# Reading substitutions in a minibinder designed against cofilin

Target, the actin-binding protein cofilin: MSLSGVKVAPECLEAFQELKLGKSVRYVVFKMNDTKTEIVVEKKNTDKDYDTFLGELPEKDCRYAIYDFEYNLGEGVRNKICFITWAPDVAPIKSKMVYASSKDTIRRALTGVGSDIQATDFSEVSYESVLEKVTRK

Starting minibinder, 71 residues: MERIVLPIAYGGSKKALDFELEPIPGSDKYRLVRMEVYPSPKQMGPPLKLPESDEREIKEEIAEIFNAELN

The predicted pose of the binder on its target:
């Protein structure tokens, strides 16, 4: 139970396990239900095109996401699971606060995430920005 | 004690809102024990001195969302 009282629907963990263990699911987008009492799965997708994922993020509201981020720095392909909090500047402050306060509840359920990313605009979740964060020591 | 840190847009640029809530014993309410706004999401230097009206507005939003009493 989070500070806001928000619960995590079982489907969220199920979708995460598909991504973590099966490697076919590339990303999952989570959202609050309409009453902001439960985090649910909005979408999961196998599409490897990073721009497809960026297109899932609404311009005016918050989301959480997990992305199995794939990169190659010349030493072979690497993957790192990223947890993304999407909180665009124009999102309602109530939404931003509810997502911020509920983050730990969902994050603790997602064992094995390698990087946390907080983004307020698309430049902060661009492929290049995520690559920098994933590869930072 | 619960601490929340989130980015906000304030004064034309991105800031960090950082606040703490303490459960009130025997109640479903919290007490807002600290609220600060920092000049950068990545830098935790000295907090900004906010105009009283801006400070109150932010505190009232926190109180509404988290069922909290203000200091």
């Amino acid at each position: 139970m989070s500070l806001s009282g928000v619960k995590v629907a079982p489907e969220c963990l199920e979708a995460f396990q598909e991504l973590k263990l099966g490697k076919s699911v590339r990303y999952v987008v989570f959202k609050m239900n309409d009453t902001k009492t439960e985090i649910v799965v909005e979408k999961k997708n196998t599409d490897k095109d990073y721009d497809t994922f960026l297109g899932e993020l609404p311009e005016k509201d918050c989301r959480y996401a997990i992305y199995d981020f794939e990169y190659n720095l010349g030493e072979g392909v690497r993957n790192k699971i990223c947890f993304i909090t999407w909180a665009p500047d124009v999102a309602p402050i109530k939404s931003k606060m509810v997502y911020a306060s509920s983050k730990d509840t969902i994050r603790r359920a997602l064992t094995g995430v390698g990087s946390d990313i907080q983004a307020t605009d698309f430049s902060e979740v661009s492929y290049e920005s995520v690559l920098e964060k994933v590869t930072r020591k | 004690m619960e601490r929340i840190v989130l980015p906000i847009a304030y004064g034309g640029s991105k800031k960090a809102l950082d606040f703490e809530l303490e459960p009130i014993p025997g109640s479903d309410k919290y007490r807002l024990v600290r609220m600060e706004v920092y000049p950068s999401p990545k830098q935790m230097g000295p907090p900004l001195k906010l105009p009283e009206s801006d400070e109150r507005e932010i505190k009232e939003e926190i109180a509404e969302i988290f069922n909290a009493e203000l200091n």

The site centres on a helical stretch of cofilin, where nonpolar Ile93, Met97, Val98 and Ala100 lie among Lys94, Lys96 and Ser101. Around it are loop residues, including Leu3, Ser4, Asp89 and Thr120, and the strand residue Gln118.

All structures here are predicted, and each change in binding is a model's assessment of them, not a measurement. Substitutions are always in the binder, and each trial is compared with the parent sequence, the best design up to that point.

## Trial 1

Changing isoleucine 4 to tyrosine, leucine 6 to valine and proline 7 to asparagine lowers predicted affinity. All three lie in the first strand. Neither the starting design nor this variant can be placed reliably on cofilin, so contacts offer no explanation.

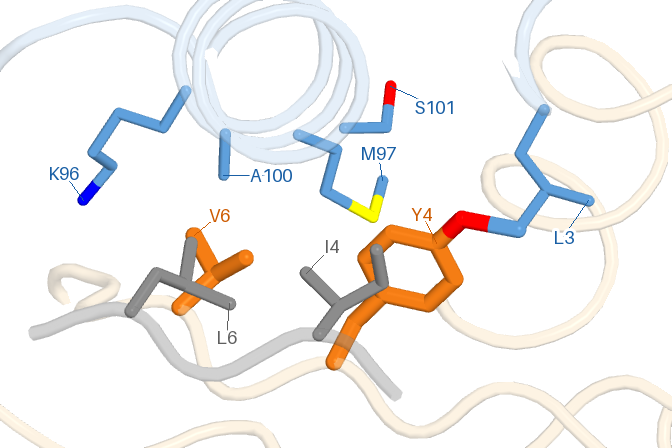
Isoleucine 4 to tyrosine and leucine 6 to valine, with old side chains gray, new ones orange, and cofilin residues including Leu3, Met97 and Ala100 blue. Each close-up shows one of several predicted models, with close polar atoms joined by dashes; the text follows the consensus of the predictions, so the two can differ.

## Trial 2

With glutamate 2 to aspartate, leucine 17 to histidine and isoleucine 62 to alanine, computed binding goes down. These sit in the first strand, second strand and helix, respectively. The last two reduce hydrophobic character, which could cost packing, but the binding geometry remains uncertain.

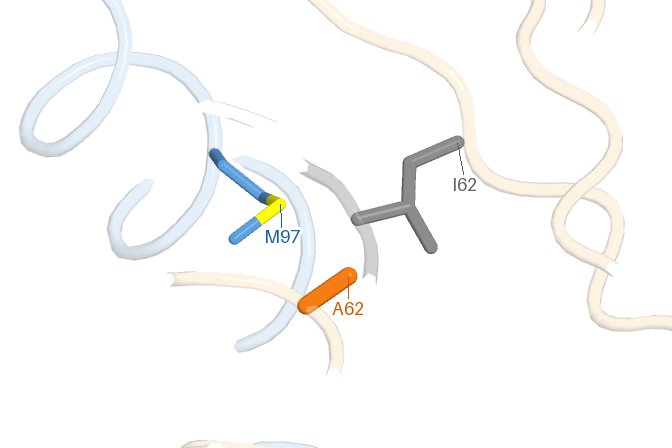
Isoleucine 62 to alanine, with cofilin's Met97.

## Trial 3

Leucine 6 to tyrosine, alanine 9 to tyrosine and leucine 21 to phenylalanine make a poorer predicted binder. Adding these aromatic rings to the strands yields no dependable model of the complex.

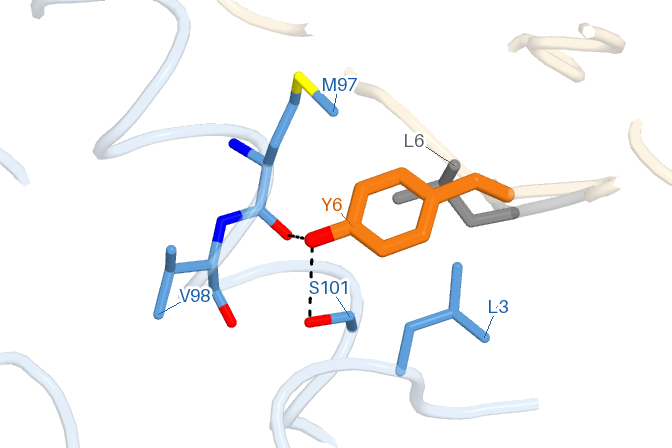
Leucine 6 to tyrosine near cofilin's Leu3, Met97, Val98 and Ser101, with the old binder overlaid on the new pose.

## Trial 4

The single substitution is glycine 11 to lysine, and predicted affinity falls. A flexible loop residue gains a long, positive side chain, but with the binder's placement unresolved, the cause is unclear.

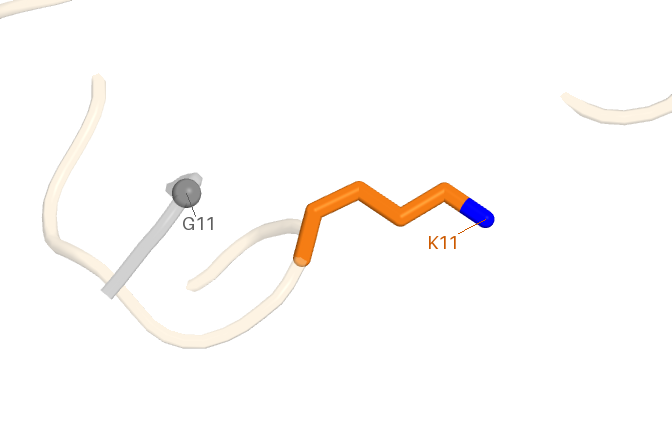
Glycine 11 to lysine, with no cofilin residue near enough to draw.

## Trial 5

After leucine 6 to isoleucine, proline 7 to leucine and isoleucine 65 to aspartate, predicted affinity is lower. The first strand is reshaped and a nonpolar helix position becomes charged, again without trustworthy contacts to interpret. The starting design remains the parent sequence.

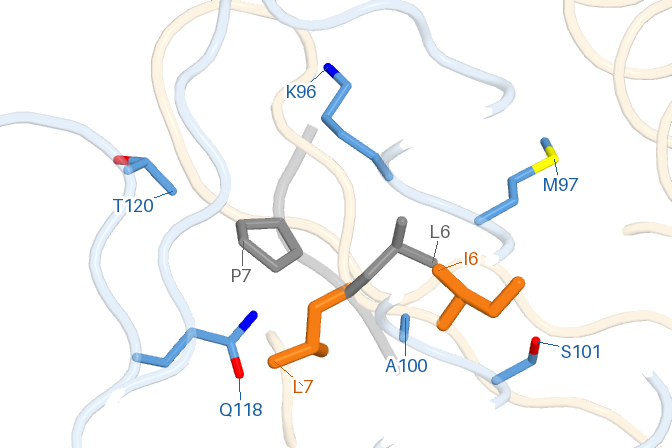
Leucine 6 to isoleucine and proline 7 to leucine, with cofilin residues including Ala100, Ser101 and Gln118.

## Trial 6

Glycine 11 to lysine, glutamate 61 to alanine and isoleucine 65 to valine raise predicted affinity sharply. The binder now takes a well-defined position. Its Lys11 makes a backbone hydrogen bond to cofilin's Asp89. On the binder's helix, Ala61 rests against the target's Lys94 and Met97, and Val65 against Lys94 and Val98.

Lys11 alone is unfavorable in trial 4, so the gain appears to require one or both helix substitutions. Smaller, uncharged side chains may let the two helices approach closely. All three substitutions are carried forward.

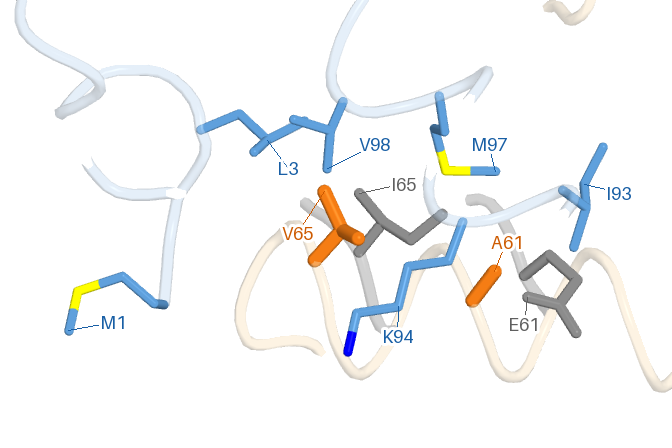
Isoleucine 65 to valine and glutamate 61 to alanine, with cofilin residues including Lys94, Met97 and Val98.

## Trial 7

Alanine 9 to histidine, glycine 12 to histidine and alanine 61 to valine give a much poorer predicted binder. In the parent sequence, Ala9 fits against cofilin's Asp89 and Thr120, Gly12 makes a backbone hydrogen bond to Asp89, and Ala61 meets the target helix. The variant has no reliable placement. Each replacement is larger, so crowding is plausible, though no single position can be blamed.

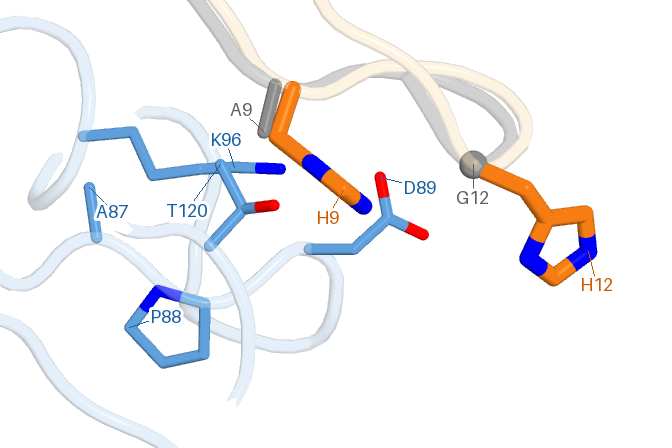
Alanine 9 to histidine and glycine 12 to histidine near cofilin's Asp89, Lys96 and Thr120, with the variant overlaid on the earlier pose.

## Trial 8

With alanine 9 to arginine, isoleucine 58 to methionine and alanine 61 to glycine, computed binding goes down steeply. Arg9 gains a salt bridge to cofilin's Asp89 and Met58 leans on its Ile93, but Gly61 hardly reaches the target helix. Despite other new contacts at Ile93, the binder's Tyr10 and Lys11 lose their backbone hydrogen bonds to Asp89, and its Leu6 leaves cofilin's Ala100. The new charge pair apparently cannot repay these losses.

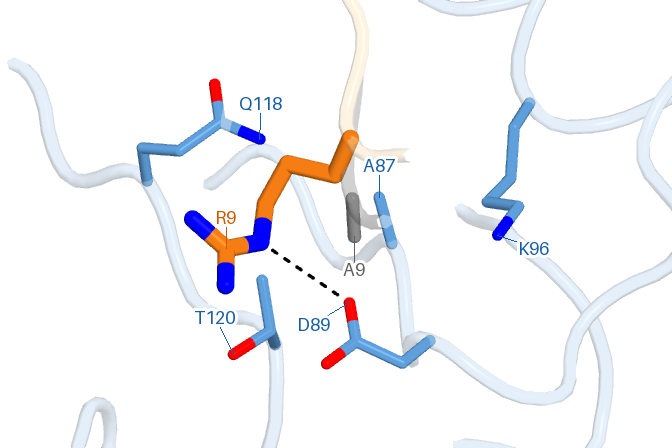
Alanine 9 to arginine, with cofilin residues including Asp89, Lys96 and Thr120.

## Trial 9

Leucine 6 to histidine is expected to reduce affinity greatly. The leucine lies against cofilin's Ala100 and Ser101, whereas histidine leaves the whole arrangement uncertain. This isolated change suggests that a flat, polar ring is a poor substitute for a nonpolar chain on this patch.

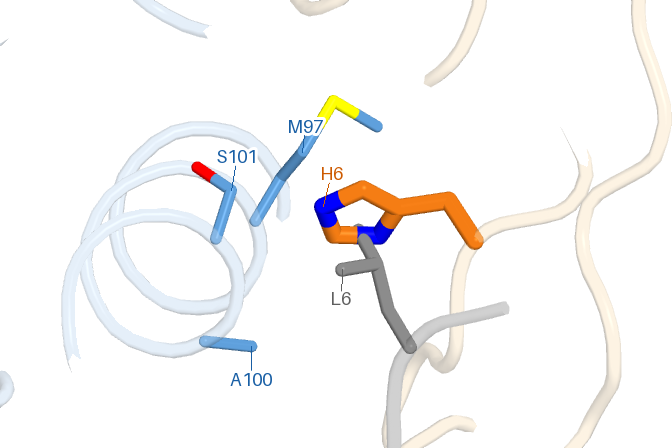
Leucine 6 to histidine, with cofilin's Met97, Ala100 and Ser101.

## Trial 10

On changing glutamate 64 to leucine, predicted affinity rises. This helix position gives up a salt bridge to cofilin's Lys94 but stays in contact with it, as leucine can with lysine's hydrocarbon stem. The binder's Tyr10 and Ala61 gain packing against the target's Ile93, while its Lys14 loses a hydrogen bond to the backbone of cofilin's Gln118. The added packing may outweigh the lost polar contacts. Leu64 joins the parent sequence.

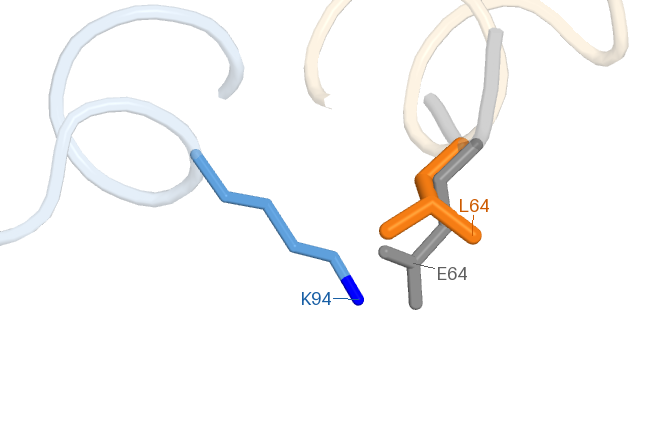
Glutamate 64 to leucine, with cofilin's Lys94.

## Trial 11

Tyrosine 10 to phenylalanine, lysine 11 to arginine and phenylalanine 66 to tyrosine leave predicted affinity essentially unchanged. Positions 10 and 11 keep their backbone hydrogen bonds to cofilin's Asp89, and the ring at 66 still covers its Leu3, Met97 and Ser101. These conservative swaps seem tolerated, although the binder's Leu17 and Val65 lose some packing. The parent sequence is retained.

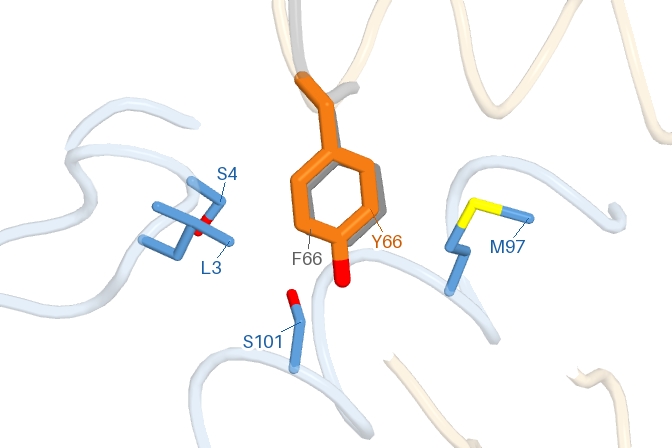
Phenylalanine 66 to tyrosine, with cofilin's Leu3, Ser4, Met97 and Ser101.

## Trial 12

With isoleucine 62 to tyrosine, leucine 64 to aspartate and phenylalanine 66 to serine, predicted affinity is far lower. Tyr62 keeps contact with cofilin's Met97 and adds Ser101, and Asp64 forms a salt bridge with its Lys94. Ser66, however, only grazes the target's N-terminal residues, and the binder's Ile8, Ala61 and Val65 lose some packing. Removing the ring at 66 is a likely contributor, though it is not tested alone.

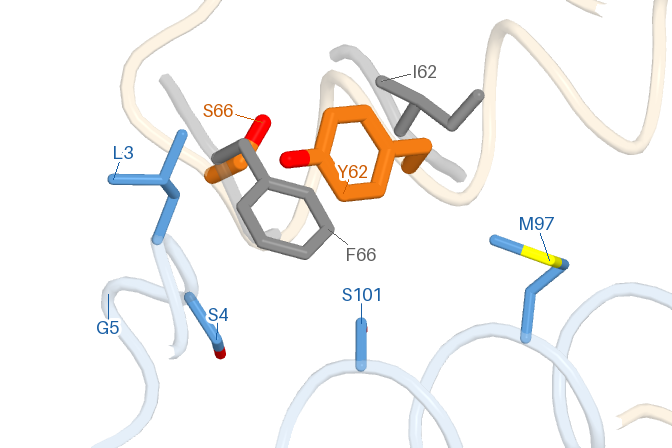
Phenylalanine 66 to serine and isoleucine 62 to tyrosine near cofilin's Leu3, Met97 and Ser101, with the old binder overlaid on the new pose.

## Trial 13

Serine 13 to tyrosine, alanine 61 to leucine and phenylalanine 66 to isoleucine send computed binding far down. The parent's Ser13 only brushes cofilin's Asp89, but Ala61 and Phe66 both press against the target helix. No convincing complex emerges for the variant. Extra bulk at 61 and a missing ring at 66 are both possible causes.

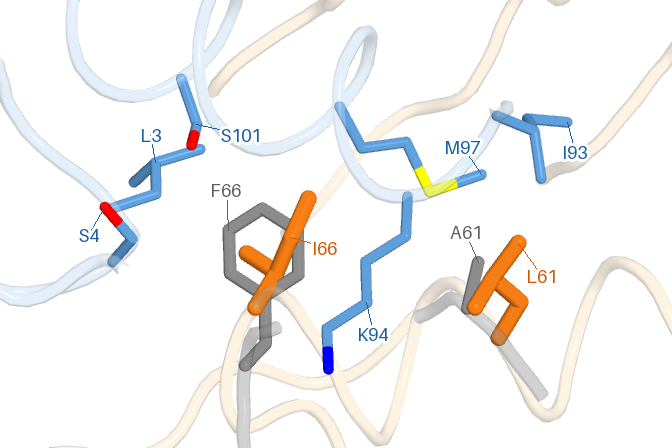
Alanine 61 to leucine and phenylalanine 66 to isoleucine, with cofilin residues including Leu3, Ile93, Lys94 and Met97.

## Trial 14

Isoleucine 4 to valine, lysine 14 to leucine and leucine 64 to glutamate produce a better predicted binder. Glu64 restores the salt bridge to cofilin's Lys94, and the binder's Phe66 now also reaches the target's Ser4.

Other contacts recede. In the strands, Val4 only skims cofilin's Leu3, and Leu14 gives up lysine's salt bridge to the target's Glu124 and most of its contact with Thr120. The binder's Ile8, Tyr10 and Leu17 also lose packing. The contacts do not readily explain the gain, especially as trial 10 favors leucine at 64. All three substitutions are carried forward.

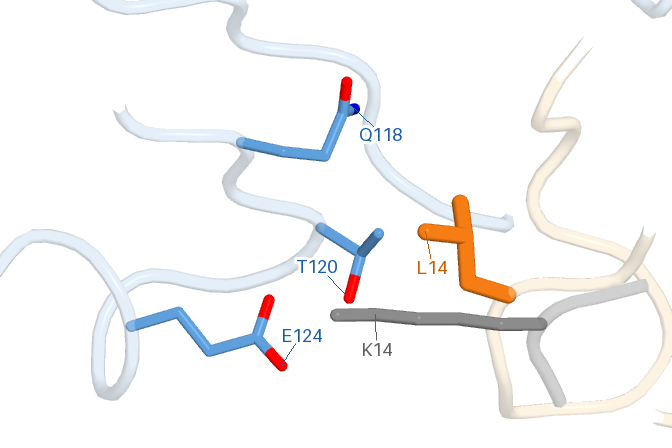
Lysine 14 to leucine, with cofilin's Gln118, Thr120 and Glu124.

## Trial 15

Following leucine 6 to arginine, tyrosine 10 to alanine and phenylalanine 66 to methionine, predicted affinity falls heavily. The variant's position on cofilin becomes doubtful. It puts a charge where leucine meets the target's Ala100 and Ser101, and removes rings at both 10 and 66; any of these could contribute.

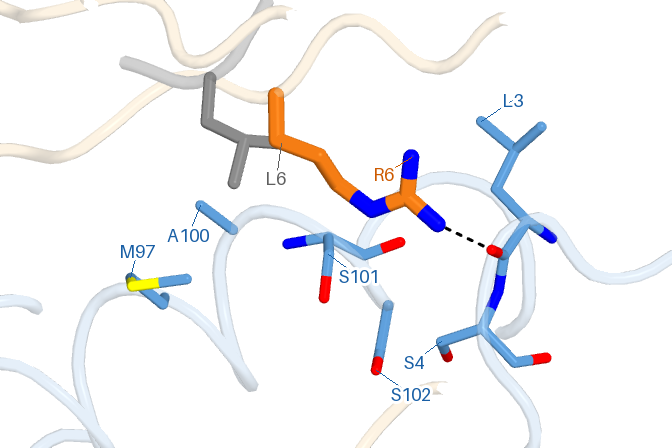
Leucine 6 to arginine, with cofilin residues including Met97, Ala100 and Ser101.

## Trial 16

Isoleucine 58 to valine, glutamate 64 to aspartate and phenylalanine 66 to isoleucine are expected to reduce affinity substantially. The parent's Ile58 makes little contact, while Glu64 pairs with cofilin's Lys94 and Phe66 spans its N-terminal loop and helix. The variant cannot be placed with confidence, so a shorter reach at 64 and lost aromatic packing remain tentative explanations.

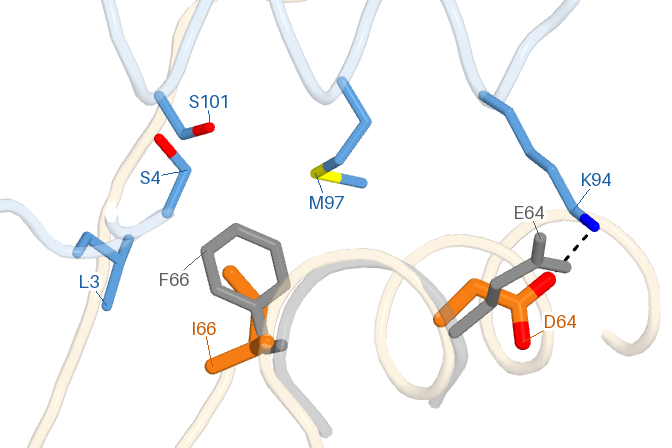
Phenylalanine 66 to isoleucine and glutamate 64 to aspartate, with cofilin's Leu3, Ser4, Lys94, Met97 and Ser101.

## The resulting design

The best design comes from trial 14. It differs from the start by Val4, Lys11, Leu14, Ala61 and Val65, and has a confidently modelled interface and far higher predicted affinity.

Final sequence: MERVVLPIAYKGSLKALDFELEPIPGSDKYRLVRMEVYPSPKQMGPPLKLPESDEREIKEAIAEVFNAELN

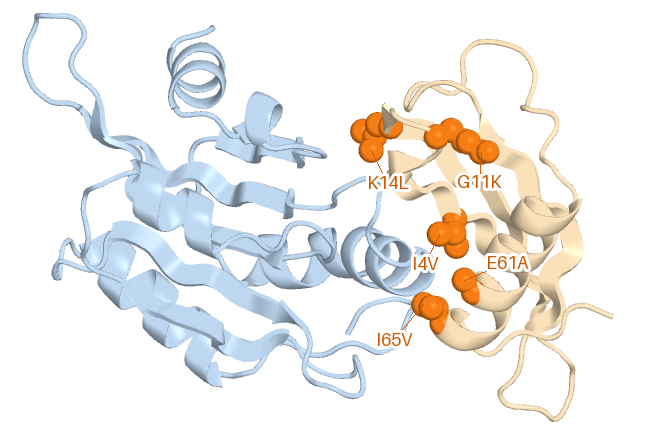
The final complex, with cofilin pale blue, the binder pale orange and side chains that differ from the start as orange spheres.

## What cofilin wants from a binder

The predictions favor nonpolar packing along cofilin's helix. The binder's Leu6 covers the target's Ala100 and Ser101, while its Ile8, Ala61, Ile62, Val65 and Phe66 gather around cofilin's Met97. Alanine appears to be the preferred size at 61, and position 66 seems to need an aromatic ring, phenylalanine or tyrosine, although both inferences rest on combined substitutions. Position 64 can meet cofilin's Lys94 with leucine or glutamate.

They also favor backbone hydrogen bonds from binder positions 10 to 12 to cofilin's Asp89, with small residues at 9 and 12.

The models argue against histidine or arginine at binder position 6 and, less directly, against bulk at 9 or 12, glycine or larger side chains replacing Ala61, aspartate at 64 and loss of the ring at 66. An added salt bridge is no guarantee of higher predicted affinity when packing or backbone hydrogen bonds are lost with it.